# Minibinder contacts on the disulfide bond reductase DsbH

A loop phenylalanine of the disulfide bond reductase DsbH marked this binding site, touching both a tryptophan and a tyrosine of the starting 63-residue minibinder. All structures and binding outcomes here were predicted by computer from a modelled interface, and none was measured.

Target sequence: MKKTLSSIFILLAITTTVNAQNWNTNFQEATAKAAKESKNIILVFSGSDWCAPCIKLEQSIFQSEAFKTFSATDYILVRADFPKRKKNKLSDSQQEQNNELAAMYNPNGYFPLVVVLNAEGKVLGKTGYKNTTPEDYISVLASFTK

Starting binder: EEFDMSEEDRKIIEEFLRMVEYYLKGKPSEEALKMWFRYYLDQLEDPKVKERLRKIFEEALAQ

Predicted complex (target, then binder):
Amino acid sequence: MKKTLSSIFILLAITTTVNAQNWNTNFQEATAKAAKESKNIILVFSGSDWCAPCIKLEQSIFQSEAFKTFSATDYILVRADFPKRKKNKLSDSQQEQNNELAAMYNPNGYFPLVVVLNAEGKVLGKTGYKNTTPEDYISVLASFTK
Amino acid sequence: EEFDMSEEDRKIIEEFLRMVEYYLKGKPSEEALKMWFRYYLDQLEDPKVKERLRKIFEEALAQ
């Protein structure tokens, strides 16, 4: 009984780990991984400590099980954050990378901005926060690769 | 005129100028430059530094 319950718990934990998402902050490593695994990239520009629609996007879409399942096999997730508060300040190198990414992929300065790239860094599509279901948001993102 | 500025505010201004430099390598929108200006302005501590920078930025945009 105890070993059987332990095995079920381990299986459930493995299942939840398979659906877990991993947000990268190193863009060069993310593009290399995307190329190696034949995946696209979801690059998100966010203001984690000041941008209300950025926070809503995270909570209602990115943390949903639908988005975790959608993104798990076909995408490398990258977050380019721009905090304002000193306690949240990024390292100089992380801030510099995020600045360069914004100039390249967010020329209009939108927050949030979600950019779908191929492994070579070519833009396949862009969208902002939408107050929609996770499924409807996912449909928009999926349309960029078809 | 010499302007007494904290090291912290100086670093924020230098970071803003680097961001502008990155954007000027392409065709930046005026709205993007305004957004980054507000982002860095809100991090400045000294109200005199804020007001001086605001005036300089507004004059630069008018050109």

That phenylalanine, Phe82, lay in a target loop with Lys84, Lys86 and Lys89. Next came a helix bearing the acidic Asp92, Glu96 and Glu100, then a loop containing Pro107, Asn108 and Phe111. The binder's first helix mainly faced the acidic helix, while its second reached both loops.

## The Phe82 loop and its surroundings

Round 1 combined E8R in the binder's first helix with Y40G in its second, and predicted affinity decreased sharply. Glu8 had formed a salt bridge with target Lys86, whereas arginine put a positive charge near target Lys89. Glycine gave up Tyr40's marginal contact with target Asn99 and generally destabilizes helices. Either effect could have contributed, and the starting design remained the running best.

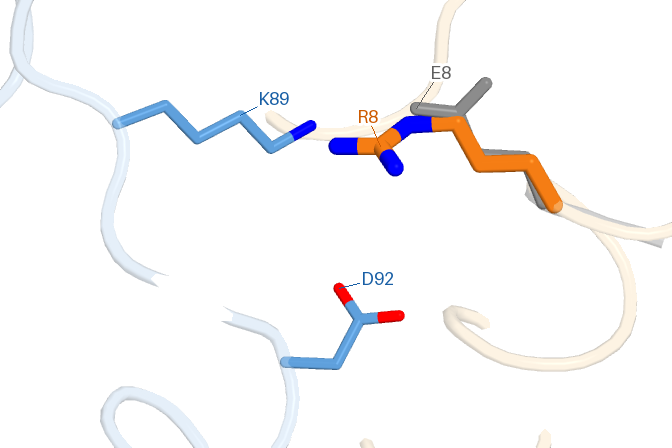
E8R near target Lys89 and Asp92, with the old binder laid onto the new pose, the old side chain gray, the new one orange and target residues blue. The close-ups each come from a single predicted structure, whose polar contacts are dashed; the text counts only contacts that most of the models share.

In round 2, M19F and W36F were predicted to weaken binding greatly. Binder position 19 still lay against target Asn99, and Phe36 kept the tryptophan's target partners, Phe82, Ala102 and Phe111. Elsewhere, binder Tyr23 lost its hydrogen bond to the backbone of Ala102, although other hydrogen bonds formed. A smaller ring at 36 may have filled the space less well, but the contacts did not clearly explain so large a loss.

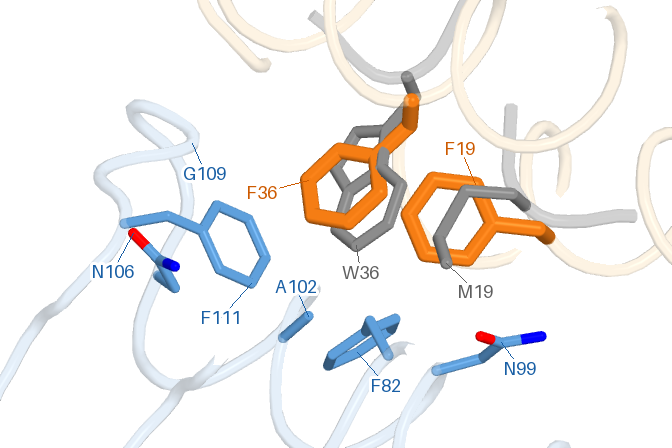
W36F and M19F among target Phe82, Asn99, Ala102 and Phe111.

Round 3 paired E8Y with Y39L, and predicted affinity decreased steeply. Binder Tyr39, in the second helix, had rested against target Phe82, Pro83 and Lys84 and hydrogen-bonded to the Pro83 backbone. Leucine has neither ring nor hydroxyl, and tyrosine at 8 lacks the charge for a salt bridge. The variant could not be placed reliably, so its own contacts were unknown.

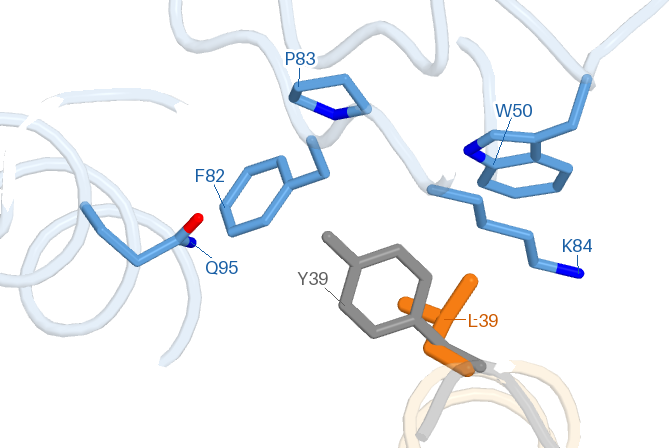
Y39L laid onto the earlier design's pose, near target Phe82, Pro83 and Lys84.

M19F and Y39F, in round 4, were predicted to weaken binding substantially. Phenylalanine preserved the ring at binder position 39 but had no hydroxyl to offer target Pro83. This may have mattered, though the pose was uncertain and the bulkier residue at 19 could have shared responsibility.

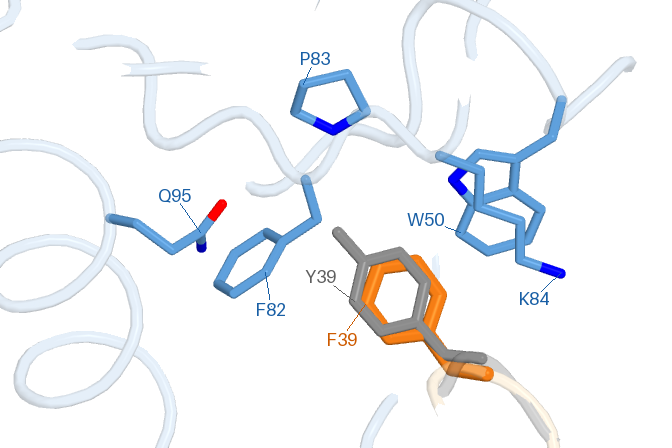
Y39F beside target Trp50, Phe82, Pro83, Lys84 and Gln95.

Round 5 brought W36Y and D42Q into the second helix, with a large decrease in computed affinity. Tyrosine offered a smaller, hydroxyl-bearing ring where binder Trp36 had met a hydrophobic patch. Glutamine removed the charge that had paired binder Asp42 with target Lys84. Both were plausible costs, but no dependable pose emerged to check them against.

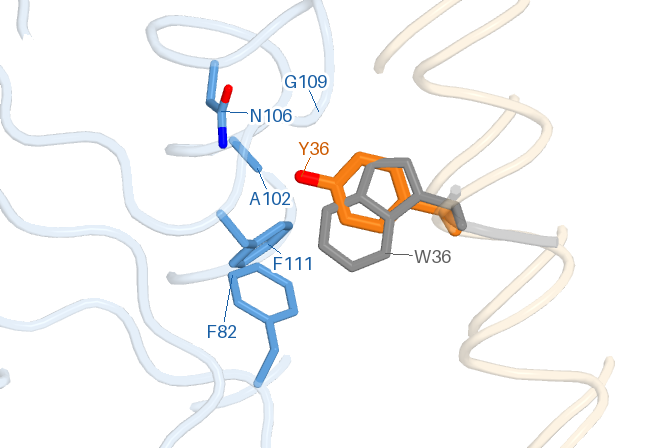
W36Y with target Phe82, Ala102 and Phe111.

The round 6 replacements, E15D and Y39L, were predicted to weaken binding severely. Binder Glu15, in the first helix, had only grazed target Gln95 and Asn99, and aspartate is shorter and less suited to helices. The variant's placement was again uncertain. Every variant lacking binder Tyr39 had fared badly, suggesting that it mattered, although it was never replaced alone.

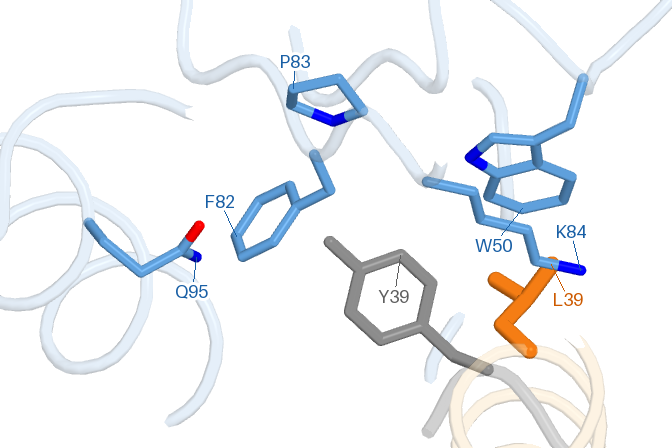
Y39L superimposed on the earlier design's pose, with target Phe82, Pro83 and Lys84.

## The acidic helix and its flanking loops

Round 7 applied Y22F and P28I to the starting design and was predicted to strengthen binding greatly. In the binder's first helix, Tyr22 had hydrogen-bonded to target Glu96 and Glu100; phenylalanine instead lay against Glu100 and Ala103. In the binder's connecting loop, Pro28 had scarcely reached target Pro107, while isoleucine covered both Ala103 and Pro107.

Binder Ser29 also gained a backbone-to-backbone hydrogen bond with target Pro107 and a hydrogen bond to Asn108, and binder Tyr40 bonded to target Asn99. Binder Tyr23 lost its contacts with target Ala102 and Ala103. Nonpolar packing and a better seated loop probably outweighed the losses. Both replacements entered the running best, their separate shares unknown.

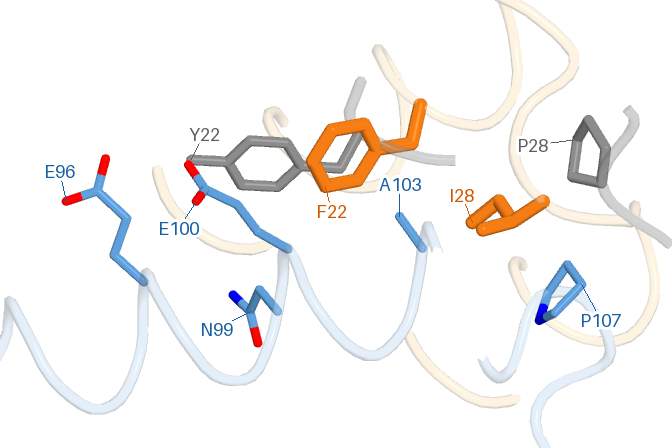
Y22F and P28I facing target Glu96, Glu100, Ala103 and Pro107.

With E15H and S29T in round 8, predicted affinity increased. In the running best, Glu15 had sat near the similarly charged target Asp92. Histidine hydrogen-bonded to Asp92 and Asn99 and nestled against Asp92, Gln95 and Glu96. Binder Thr29 kept the backbone bond to target Pro107 and traded the Asn108 hydrogen bond for packing. Relief of charge repulsion was a likely contributor, though not an isolated one, and both replacements were carried forward.

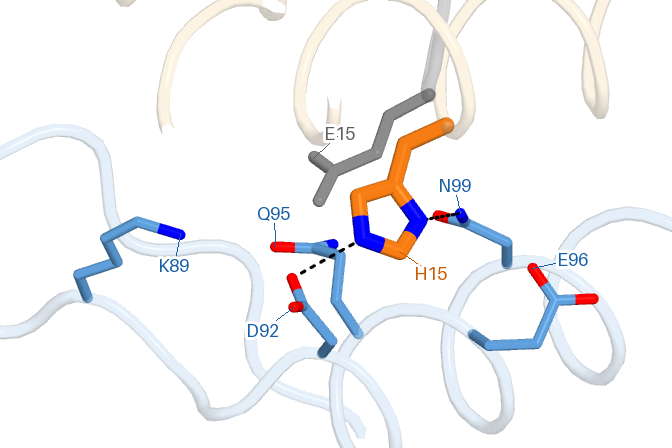
E15H among target Asp92, Gln95, Glu96 and Asn99.

Round 9 tried E8D with M19F and left predicted affinity essentially unchanged. Binder Glu8 by now only brushed target Lys86 and Lys89, whereas aspartate formed a salt bridge with Lys89. Binder Phe19 touched target Ala102 as well as Asn99. The added contacts brought no evident benefit, and neither replacement was kept. Tolerance of M19F here hinted that its partners had caused the losses in rounds 2 and 4, although the surrounding design differed.

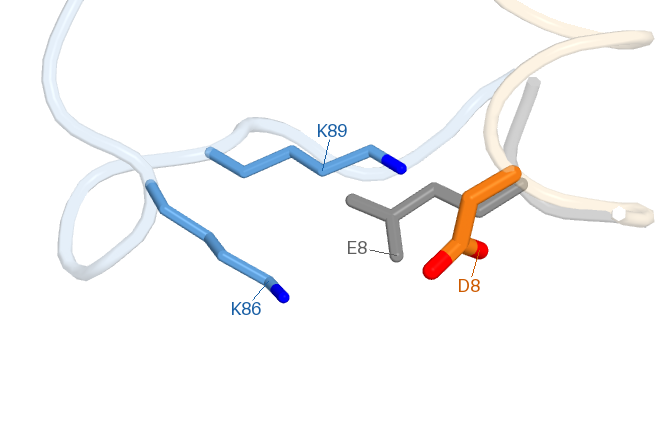
E8D near target Lys86 and Lys89.

E14R and E31Q followed in round 10, one in each binder helix, and predicted binding held about level. Neither glutamate had made a consistent target contact. Arg14 formed a salt bridge with target Asp92, and Gln31 hydrogen-bonded to the backbone of target Asn108, while binder Lys11 lost contact with Asp92. Such peripheral polar bonds may do little more than replace bonds to water. The running best stood.

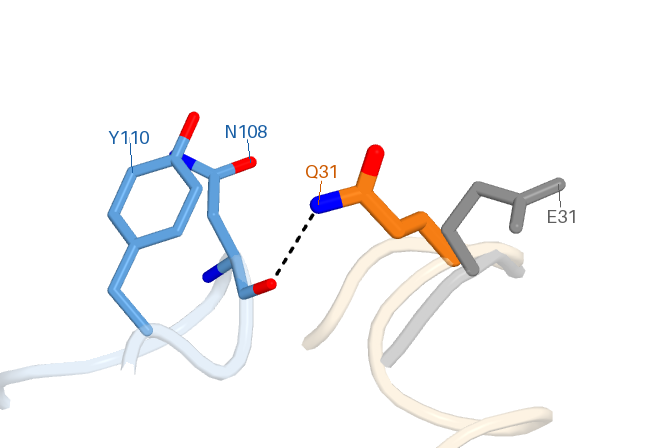
E31Q beside target Asn108 and Tyr110.

## The middle of the interface, around Asn99

In round 11, H15Y and W36I produced a large decrease in predicted affinity. Binder Tyr15 retained the hydrogen bond to target Asp92 and contact with Gln95, but lacked histidine's bond to Asn99. Binder Ile36 made no lasting contact where tryptophan had spanned target Phe82, Ala102 and Phe111. A short, branched side chain apparently could not reach across that patch.

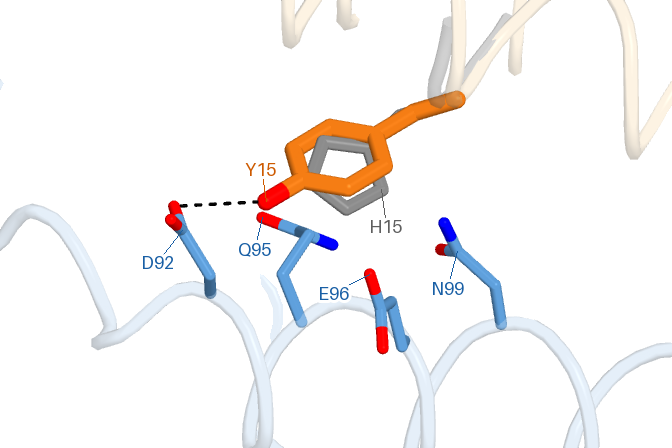
H15Y with target Asp92, Gln95, Glu96 and Asn99.

Round 12 combined H15Y with M19N and was predicted to weaken binding. Tyr15 behaved as before, and binder Asn19 lost methionine's packing against target Asn99, perhaps because it was shorter and more polar. The pair was discarded, as in round 11. Since both rounds shared H15Y, the milder loss here suggested that W36I cost more than M19N.

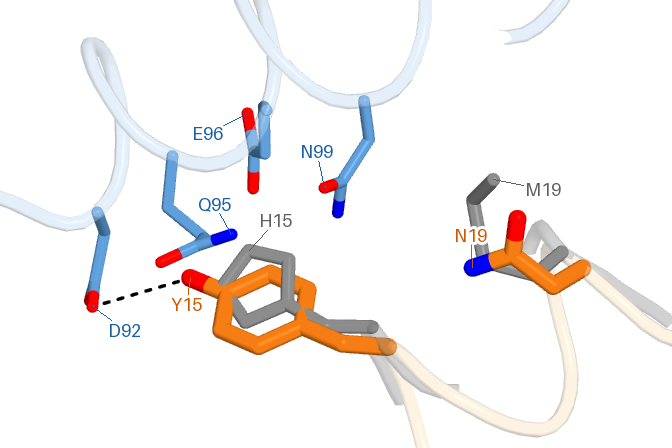
H15Y and M19N opposite target Asp92, Gln95, Glu96 and Asn99.

## The Asn108 loop and the adjoining helix

A32Q and E45D, in round 13, were predicted to weaken binding by a wide margin. Binder loop position 45 kept its salt bridge with target Lys86. In the binder's second helix, Ala32 had touched target Asn108; glutamine also reached Pro107 and bonded to the Gly109 backbone. However, binder Thr29 lost both its Pro107 backbone bond and its Asn108 contact, and binder His15 lost its bond to target Asn99. The longer side chain may have pushed the binder's loop out of place.

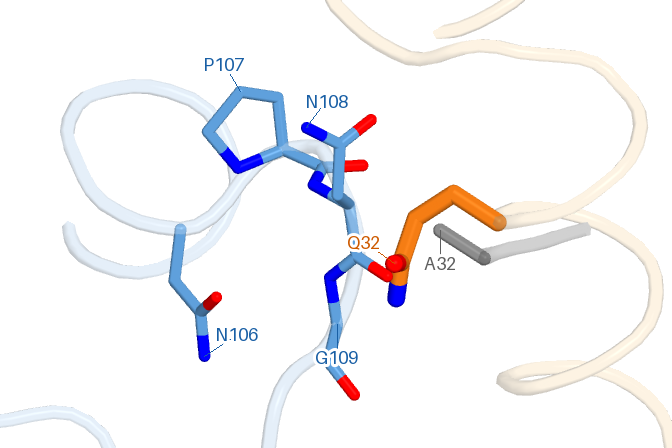
A32Q against target Asn106, Pro107, Asn108 and Gly109.

Round 14 introduced R18N and M35E, and predicted affinity decreased. Binder Arg18, in the first helix, had formed salt bridges with target Glu96 and Glu100. Binder Met35, in the second, had covered target Gly109 and Phe111. Neither new residue held a contact, plausibly because asparagine lacked the reach and charge, and glutamate was ill suited to a nonpolar surface.

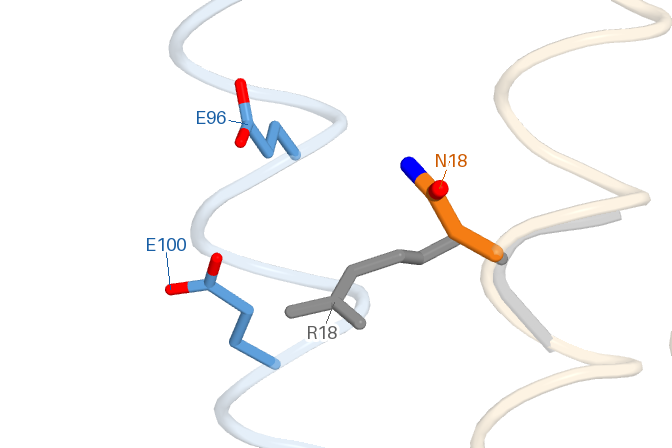
R18N facing target Glu96 and Glu100.

After H15N and A32G in round 15, predicted affinity was about the same. Binder Asn15 kept only the hydrogen bond to target Asn99, and Gly32 just skimmed the target loop. Binder Thr29 gained packing on target Pro107 and exchanged its Asn108 packing for a hydrogen bond, while binder Met35 reached target Trp50. These adjustments may have offset the lost contacts. The running best was retained.

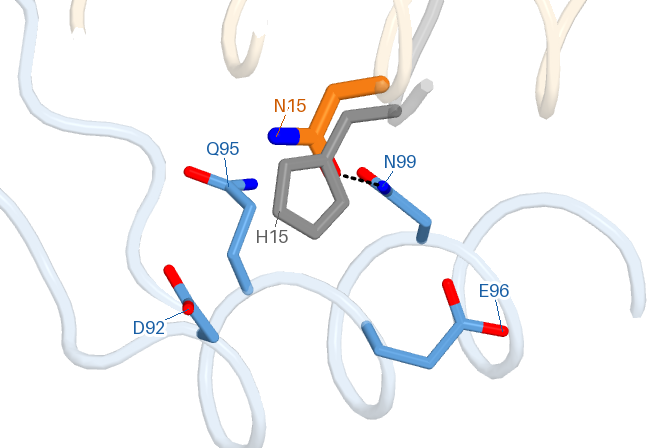
H15N near target Asp92, Gln95, Glu96 and Asn99.

In round 16, M19S with T29W was predicted to weaken binding sharply. Binder Trp29 preserved threonine's contacts with target Pro107 and Asn108, but Ser19 no longer rested on target Asn99. Binder His15 also lost its hold on target Asp92 and Glu96. A gap at 19 or added bulk at 29 could have shifted the first helix, and neither replacement was adopted.

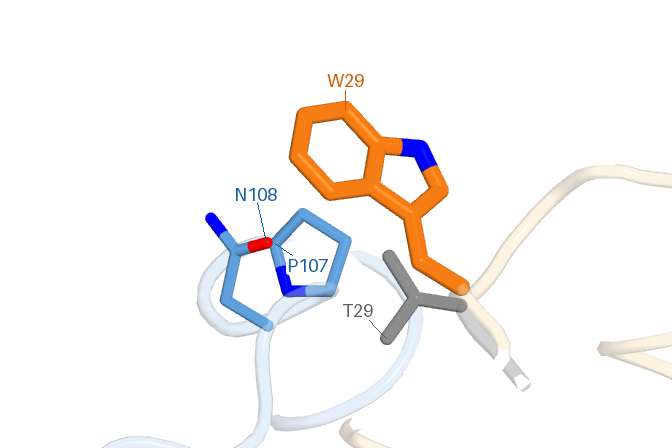
T29W beside target Pro107 and Asn108.

## The whole interface

The best design overall came from round 8 and carried E15H, Y22F, P28I and S29T. Its predicted affinity was far higher than that of the starting binder, and its interface was modelled with confidence.

Final binder: EEFDMSEEDRKIIEHFLRMVEFYLKGKITEEALKMWFRYYLDQLEDPKVKERLRKIFEEALAQ

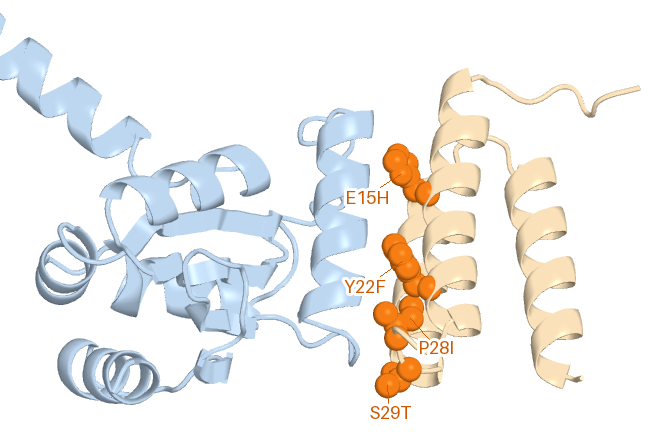
The final complex, with the target pale blue, the binder pale orange and side chains that differ from the start as orange spheres.

Along the target's acidic helix, the predictions favored a neutral hydrogen-bonding residue at binder position 15 that reached Asn99: histidine, or asparagine in the one pairing tried. They also favored arginine at 18 opposite target Glu96 and Glu100, and a sizeable nonpolar side chain at 19. Binder Phe22 and Ile28 together suited the surface around target Ala103 and Pro107, with a small residue at 32 apparently leaving room for position 29 to make its backbone bond.

On the binder's second helix, the preferred set was Met35 and Trp36 against the target's phenylalanines, Tyr39 on the Pro83 backbone, and Tyr40 bonded to target Gln95 and Asn99. An acidic residue at binder position 45 complemented target Lys86.

The predictions argued against shrinking binder Trp36, removing the hydroxyl of Tyr39, putting small polar residues at 19, adding much bulk at 29 or 32, or placing positive charge by the target's lysine-rich loop. Because replacements always came in pairs, each of these single-position preferences remained an inference.